A minibinder on the sheet face of a Tulasnella DRBM domain

The surface this binder covers is the exposed face of a β-sheet, along with a neighbouring loop and part of a helix, in a DRBM domain-containing protein from Tulasnella sp. JGI-2019a. Nothing here was measured: every structure and every effect on binding is a model's prediction.

Target sequence: MSGTMNPVKRYATTLNNLKQKKLVDYETIEIREGAHHQESWTVTVLLKFAHKVESDGRRTVLTPKSLGYTATANAKREALTIACYYALQDLGYV

Starting design: SDEEIRRLARIAKRFARRKSRENPSLTRTQYVQAIFVRVLGGRGQPEFEGDESLFDPEMLAALARLKRLPDEEQVAFAREVKRLMNQ

Backbone model:
Amino acid sequence: MSGTMNPVKRYATTLNNLKQKKLVDYETIEIREGAHHQESWTVTVLLKFAHKVESDGRRTVLTPKSLGYTATANAKREALTIACYYALQDLGYV
Amino acid sequence: SDEEIRRLARIAKRFARRKSRENPSLTRTQYVQAIFVRVLGGRGQPEFEGDESLFDPEMLAALARLKRLPDEEQVAFAREVKRLMNQ
């Protein structure tokens, strides 16, 4: 069995898996700035819809509290992961 | 309106570029993040939103206007900022 805790780097995969299951839909906005070797990235996850799966398997509609979740980091993947974490946290998945 | 969204996005781009140059404690993208948090909201994002001293009067007026726009126009603003910044 894998470890008991999801590492921080798996949040983008987690949100994408929810999208593949049609439980959420989202798009991303990515902004890059800075010189070579010192890039900075801002990634925004824009939620379109979200559902919650109850313990009995039923799907219920979630109303996101925010239109978007924005994070900044030196790498695009890291900024995306953090923004996805914020979205998952707000949706109650984390 | 599309023209208003483009104008507001240009204000945000100029502000982020100018402020990061004048006050390098934050980067351009961190100023953009502060703007997007104020416009789009969000839990767990960095806490810039309580400090209005980060913004000059022009940007504060732009934020006030953005907050009154419908959700889809706030999203369109964010997309336009991306377009301008990635040029």
């Amino acid at each position: 069995m894998s470890g008991t805790m999801n590492p921080v780097k798996r949040y983008a995969t987690t949100l994408n898996n929810l999208k593949q299951k049609k439980l959420v839909d989202y798009e991303t906005i990515e902004i890059r700035e800075g010189a070579h070797h010192q890039e900075s990235w801002t990634v925004t996850v824009l939620l379109k819809f979200a559902h919650k799966v109850e313990s009995d398997g039923r799907r219920t509609v979630l109303t996101p509290k925010s239109l978007g979740y924005t994070a900044t980091a030196n790498a695009k993947r890291e900024a995306l992961t953090i923004a996805c974490y914020y979205a998952l946290q707000d949706l109650g998945y984390v | 309106s599309d023209e208003e969204i483009r104008r507001l996005a240009r204000i945000a781009k100029r502000f982020a570029r100018r402020k990061s140059r004048e006050n390098p404690s934050l980067t351009r993208t961190q100023y953009v993040q502060a703007i997007f948090v104020r416009v789009l909201g969000g839990r767990g994002q960095p806490e810039f939103e309580g400090d209005e001293s980060l913004f000059d009067p022009e940007m504060l007026a732009a934020l006030a206007r953005l907050k009154r726009l419908p959700d889809e126009e706030q999203v369109a603003f964010a997309r336009e900022v991306k377009r301008l910044m990635n040029q």

The 87-residue binder makes contact mainly through two helices. Its helix 2 runs from target E33 and S40, past T70 and T72, to L67. Its helix 4 lies over target E27, I29, I31 and L46, and the loop after helix 2 reaches target Y86. Each variant makes two edits to the binder and is compared with the working design, the best so far.

If we introduce D71Y+R79M, the prediction is looser binding. Both sit in helix 4. Binder D71 rested against target L67, whereas the tyrosine lies on K65 and S66 and hydrogen-bonds to the L47 backbone. Methionine touches target I29 but cannot keep the salt bridge that R79 made with target E27. That lost charge pair may be the cost, though helix 2 also loses contacts with target T70.

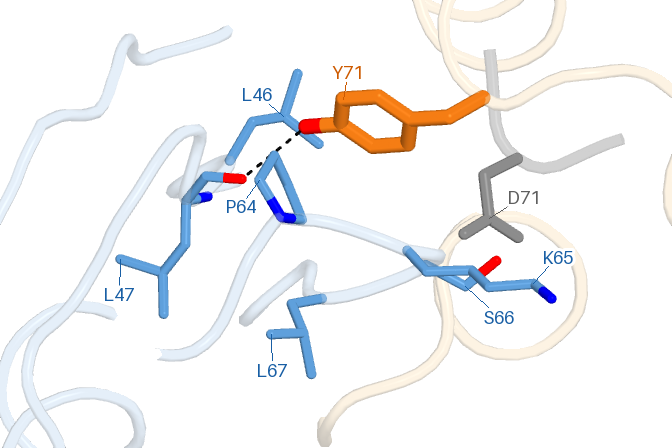
D71Y beside target L47, K65, S66 and L67, with the old side chain gray, the new one orange and target residues blue. Dashes in these pictures mark polar contacts in a single prediction; the text goes by what most predictions agree on, which may be fewer bonds.

R28N+M85E is predicted to disfavor binding. Asparagine in helix 2 still touches target E33 but has no charge for the salt bridge R28 made. In helix 4, glutamate keeps methionine's contact with target I31 and loses the one with E33. Removing a positive charge and adding a negative one plausibly suits this acidic spot poorly.

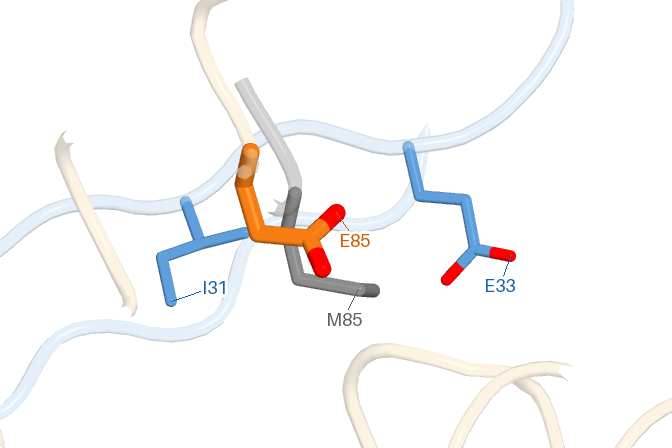
M85E with target I31 and E33.

Against the working design, T29R+Q33S is predicted to leave a much poorer binder. These helix 2 residues both made hydrogen bonds: T29 to target S40 and the T42 backbone, Q33 to target T72 and the T70 backbone. Arginine keeps a bond to S40 but loses T42, and serine, much shorter than glutamine, only grazes the sheet. Either loss could explain the drop.

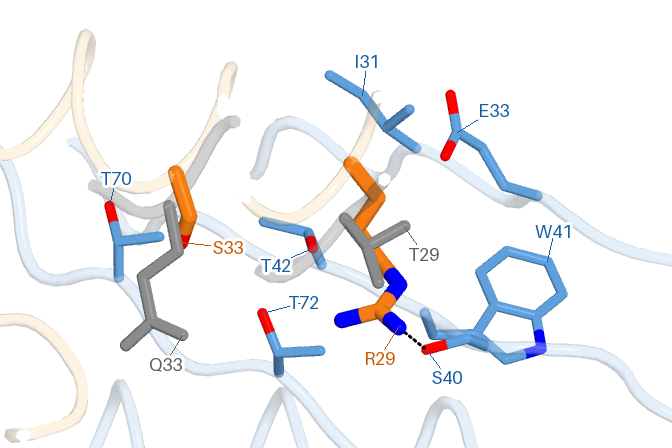
T29R+Q33S with target E33, S40, T42, T70 and T72.

Our model estimates that T27S+R79K boosts binding. Binder position 27, in the loop before helix 2, only brushes target S40 with either side chain. Lysine at 79 preserves the salt bridge to target E27. The contacts are essentially unchanged and do not explain the gain. Both edits enter the working design.

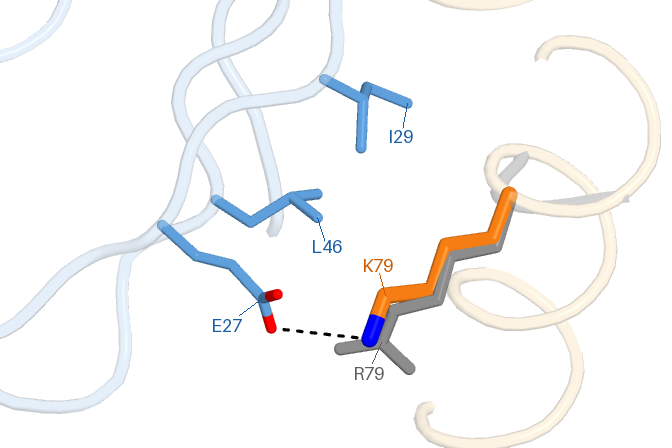
R79K with target E27, I29 and L46.

With L40Q+D71N, the binder likely ranks far below the working design, and it cannot be placed reliably on the target. Binder L40, in helix 2, lay against target L67 and G68 and shared a backbone hydrogen bond with L67, which binder D71 also touched. Polar glutamine may be a poor substitute on this nonpolar patch, but there are no dependable new contacts to check.

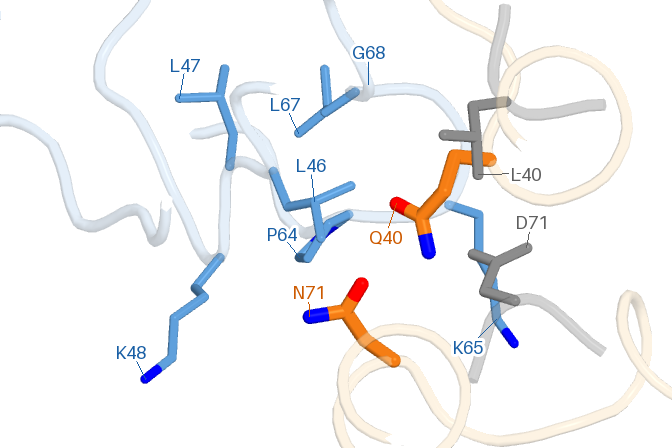
L40Q+D71N near target L46, K48, L67 and G68.

If we introduce R28E+D71F, we expect much looser binding. Glutamate at 28 faces target E33 with the same charge, so an attraction probably becomes a repulsion. Phenylalanine at 71 lies on target K48 and S66 instead of L67, and binder L40 and Q74 lose their packing on L67 too. All three replacements of D71 have accompanied a decline, though always alongside another edit.

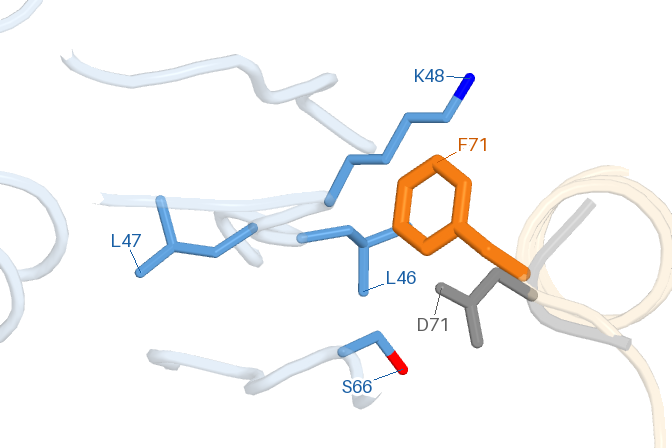
D71F with target K48 and S66, the old binder overlaid on the new pose.

T29R+K82R is predicted to disfavor binding strongly. Arginine at 29 still touches target E33 and S40, but gives up threonine's contact with W41 and its hydrogen bonds to S40 and T42. In helix 4, arginine at 82 keeps lysine's contacts with target I29 and I31 and adds a bond to the E30 backbone. T29R has now appeared in two large declines, which suggests this site suits a small hydroxyl side chain.

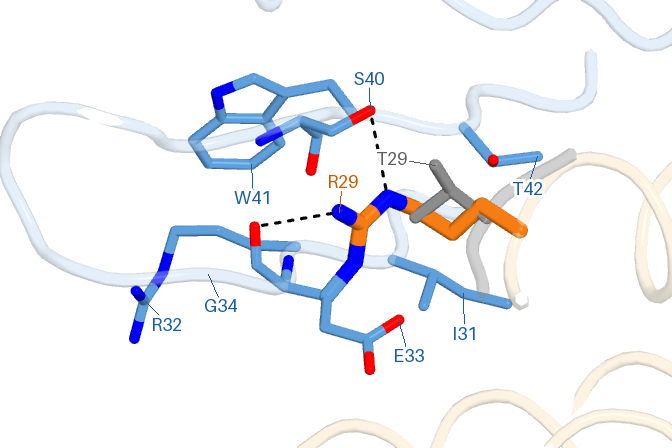
T29R with target E33, S40, W41 and T42.

Against the working design, R28Y+N86F is predicted to leave a poorer binder. Tyrosine rests on target E33 without a salt bridge, and although binder R17 forms one instead, that seems not to compensate. At the end of helix 4, N86 hydrogen-bonded to the backbone of target E30. Phenylalanine has no side-chain donor or acceptor and finds no lasting contact.

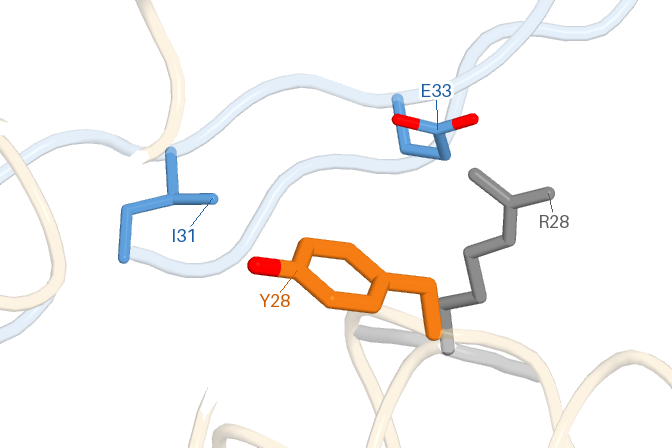
R28Y with target I31 and E33.

Our model estimates that Q33L+N86S diminishes binding. Leucine covers target T70, A71 and T72 but makes none of glutamine's hydrogen bonds, so filling the space appears insufficient. Serine at 86, shorter than asparagine, loses the bond to the target E30 backbone, although binder K82 picks one up.

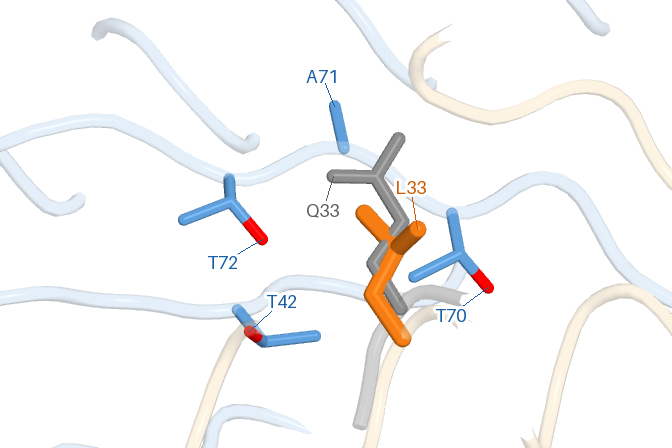
Q33L with target T70, A71 and T72.

With L40Y+V81I, the binder likely ranks far below the working design, and its position on the target becomes uncertain. V81, in helix 4, scarcely reached target I31, whereas L40 lay directly on target L67 and G68. Since both replacements of L40 coincide with an unreliable complex, the site may need leucine's size as well as its nonpolar character.

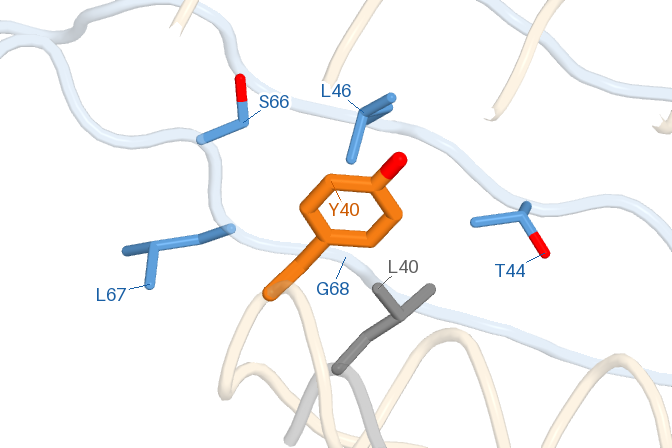
L40Y near target L46, L67 and G68.

If we introduce V37N+K82E, the prediction is tighter binding. Binder V37, in helix 2, had no lasting contact, and asparagine just brushes target T70. Glutamate at 82 keeps lysine's packing on target I29 and I31 and adds a hydrogen bond to the E30 backbone, while binder T29 gains contact with target T42. Arginine at 82 made an E30 bond too, in a much poorer variant, so that bond alone does not ensure a gain. Both edits join the working design.

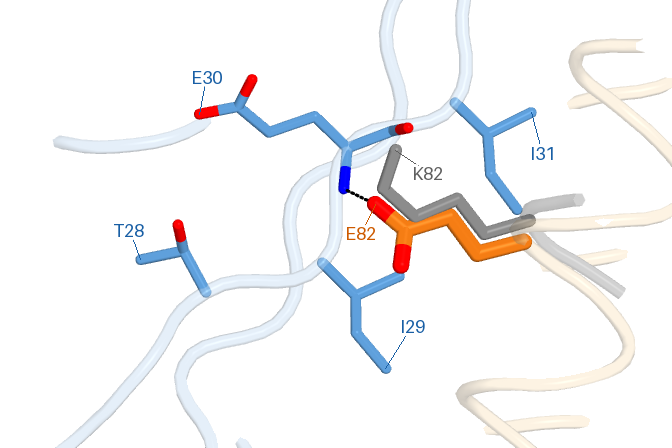
K82E with target I29, E30 and I31.

V81E+E82Y is predicted to disfavor binding strongly. Glutamate at 81 loses valine's faint contact with target I31. Tyrosine at 82 spreads over target I29, E30 and I31 and hydrogen-bonds to T44 instead of the E30 backbone. Meanwhile binder T29 loses its hold on target S40 and W41. The bulky ring may shift the binder, gaining contact locally at a cost to helix 2.

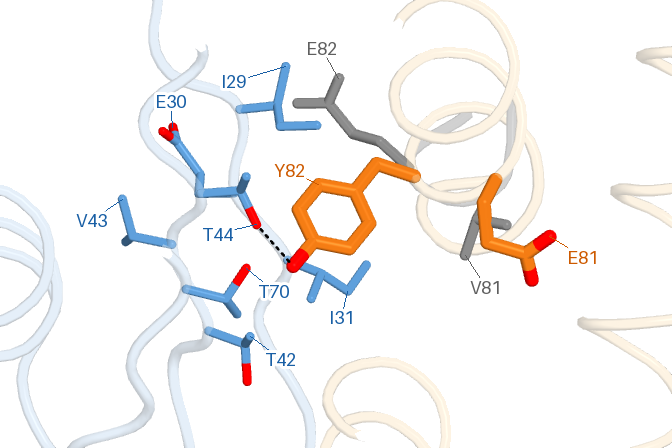
V81E+E82Y with target I29, E30, I31 and T44.

Against the working design, R43E+V75E is predicted to leave a poorer binder. R43, in the loop after helix 2, lay against target K65, and glutamate there has no steady partner. In helix 4, V75 rested on target L46. Its replacement forms a salt bridge with target K48 but also approaches the like charge of target E27, so the two effects may offset each other.

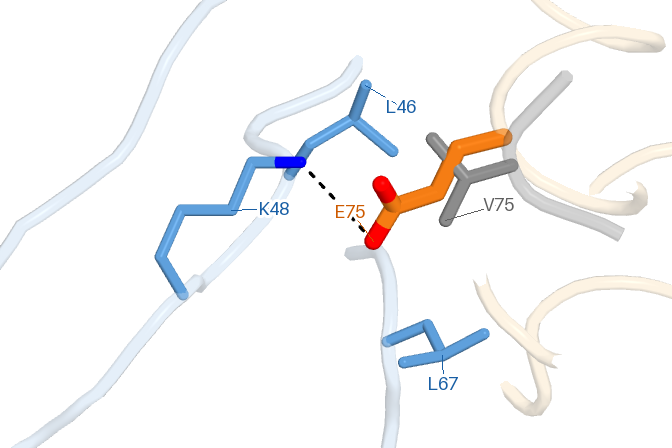
V75E with target L46, K48 and L67.

Our model estimates that Q45N+V75E leaves binding about the same. The shorter asparagine loses the contacts that loop residue Q45 made with target Y69 and Y86. Glutamate at 75 again pairs with target K48 near E27, and now touches L67. V75E can evidently be tolerated, which points to R43E as the likelier cause of the previous decline.

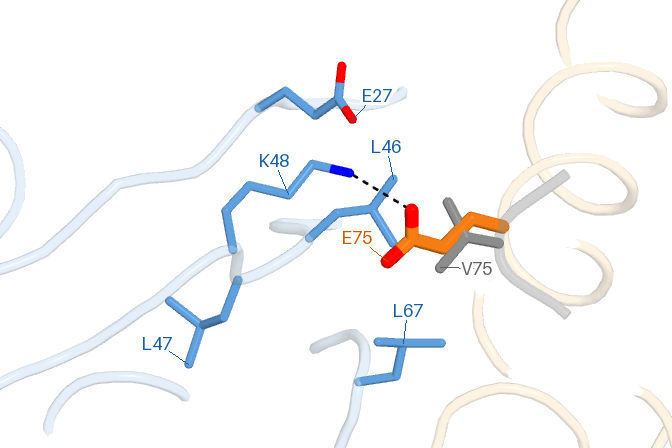
V75E with target E27, L46, K48 and L67.

With S27Y+R43L, the binder likely ranks alongside the working design. Where serine made only glancing contact, tyrosine lies on target E33 and S40 and hydrogen-bonds to the Q38 backbone, though binder T29 loses target W41. Leucine at 43 trades target K65 for D90. Position 43 therefore seems not to require a positive charge, and the added contacts bring no net benefit.

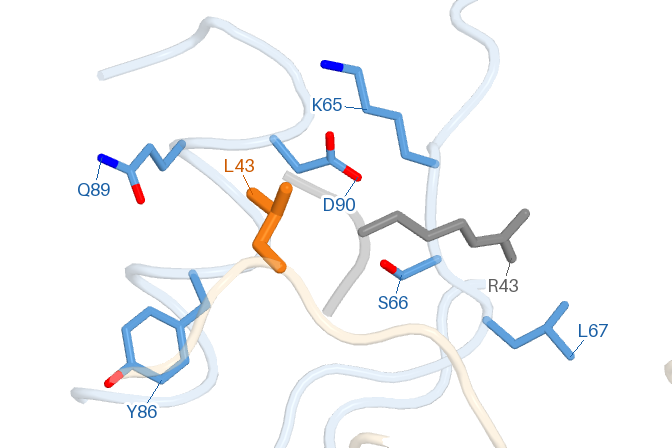
R43L with target K65, Y86 and D90.

If we introduce F48T+N86M, we expect much looser binding, with no trustworthy placement of the binder. Loop residue F48 lay against target Y86, an aromatic contact that threonine cannot reproduce. Methionine is ill suited to replace the hydrogen bond from N86 to the target E30 backbone. Other N86 replacements kept a defined complex, so F48T may be the more disruptive edit.

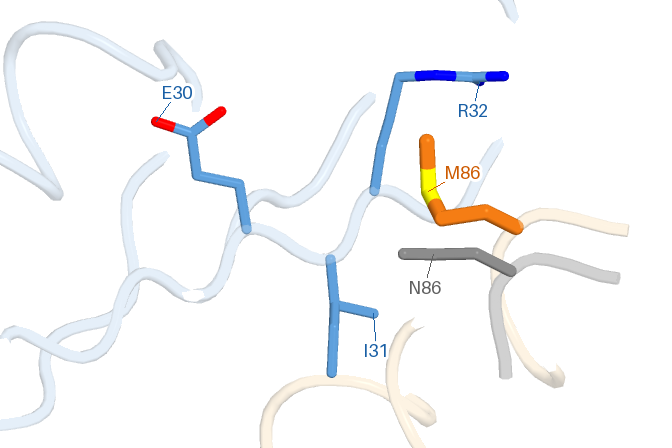
N86M near target E30, I31 and R32.

The best design overall carries T27S+V37N+R79K+K82E. It is predicted to bind far better than the starting design, with a confidently modelled interface.

Final design: SDEEIRRLARIAKRFARRKSRENPSLSRTQYVQAIFNRVLGGRGQPEFEGDESLFDPEMLAALARLKRLPDEEQVAFAKEVERLMNQ

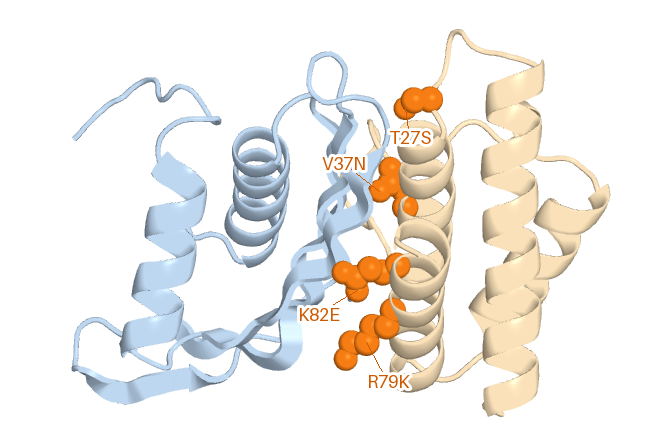
The final complex, with the target pale blue, the binder pale orange and the side chains changed from the start as orange spheres.

No edit was tested alone, so what this target wants is inferred from pairs. In helix 2, the predictions favor arginine at 28 beside target E33, a small hydrogen-bonding threonine at 29 for target S40 and T42, glutamine at 33 for target T70 and T72, and leucine at 40 on target L67 and G68. In the following loop, they favor phenylalanine at 48 against target Y86.

In helix 4, they favor aspartate at 71, lysine at 79 paired with target E27, glutamate at 82 and methionine at 85 over target I31, and asparagine at 86 bonding to the target E30 backbone. Binder positions 27, 43, 45 and 75 tolerate some change. The predictions argue against acidic residues near target E33, aromatic rings at binder positions 40, 71 and 82, and replacements at 29, 33 or 86 that give up hydrogen bonds to the sheet.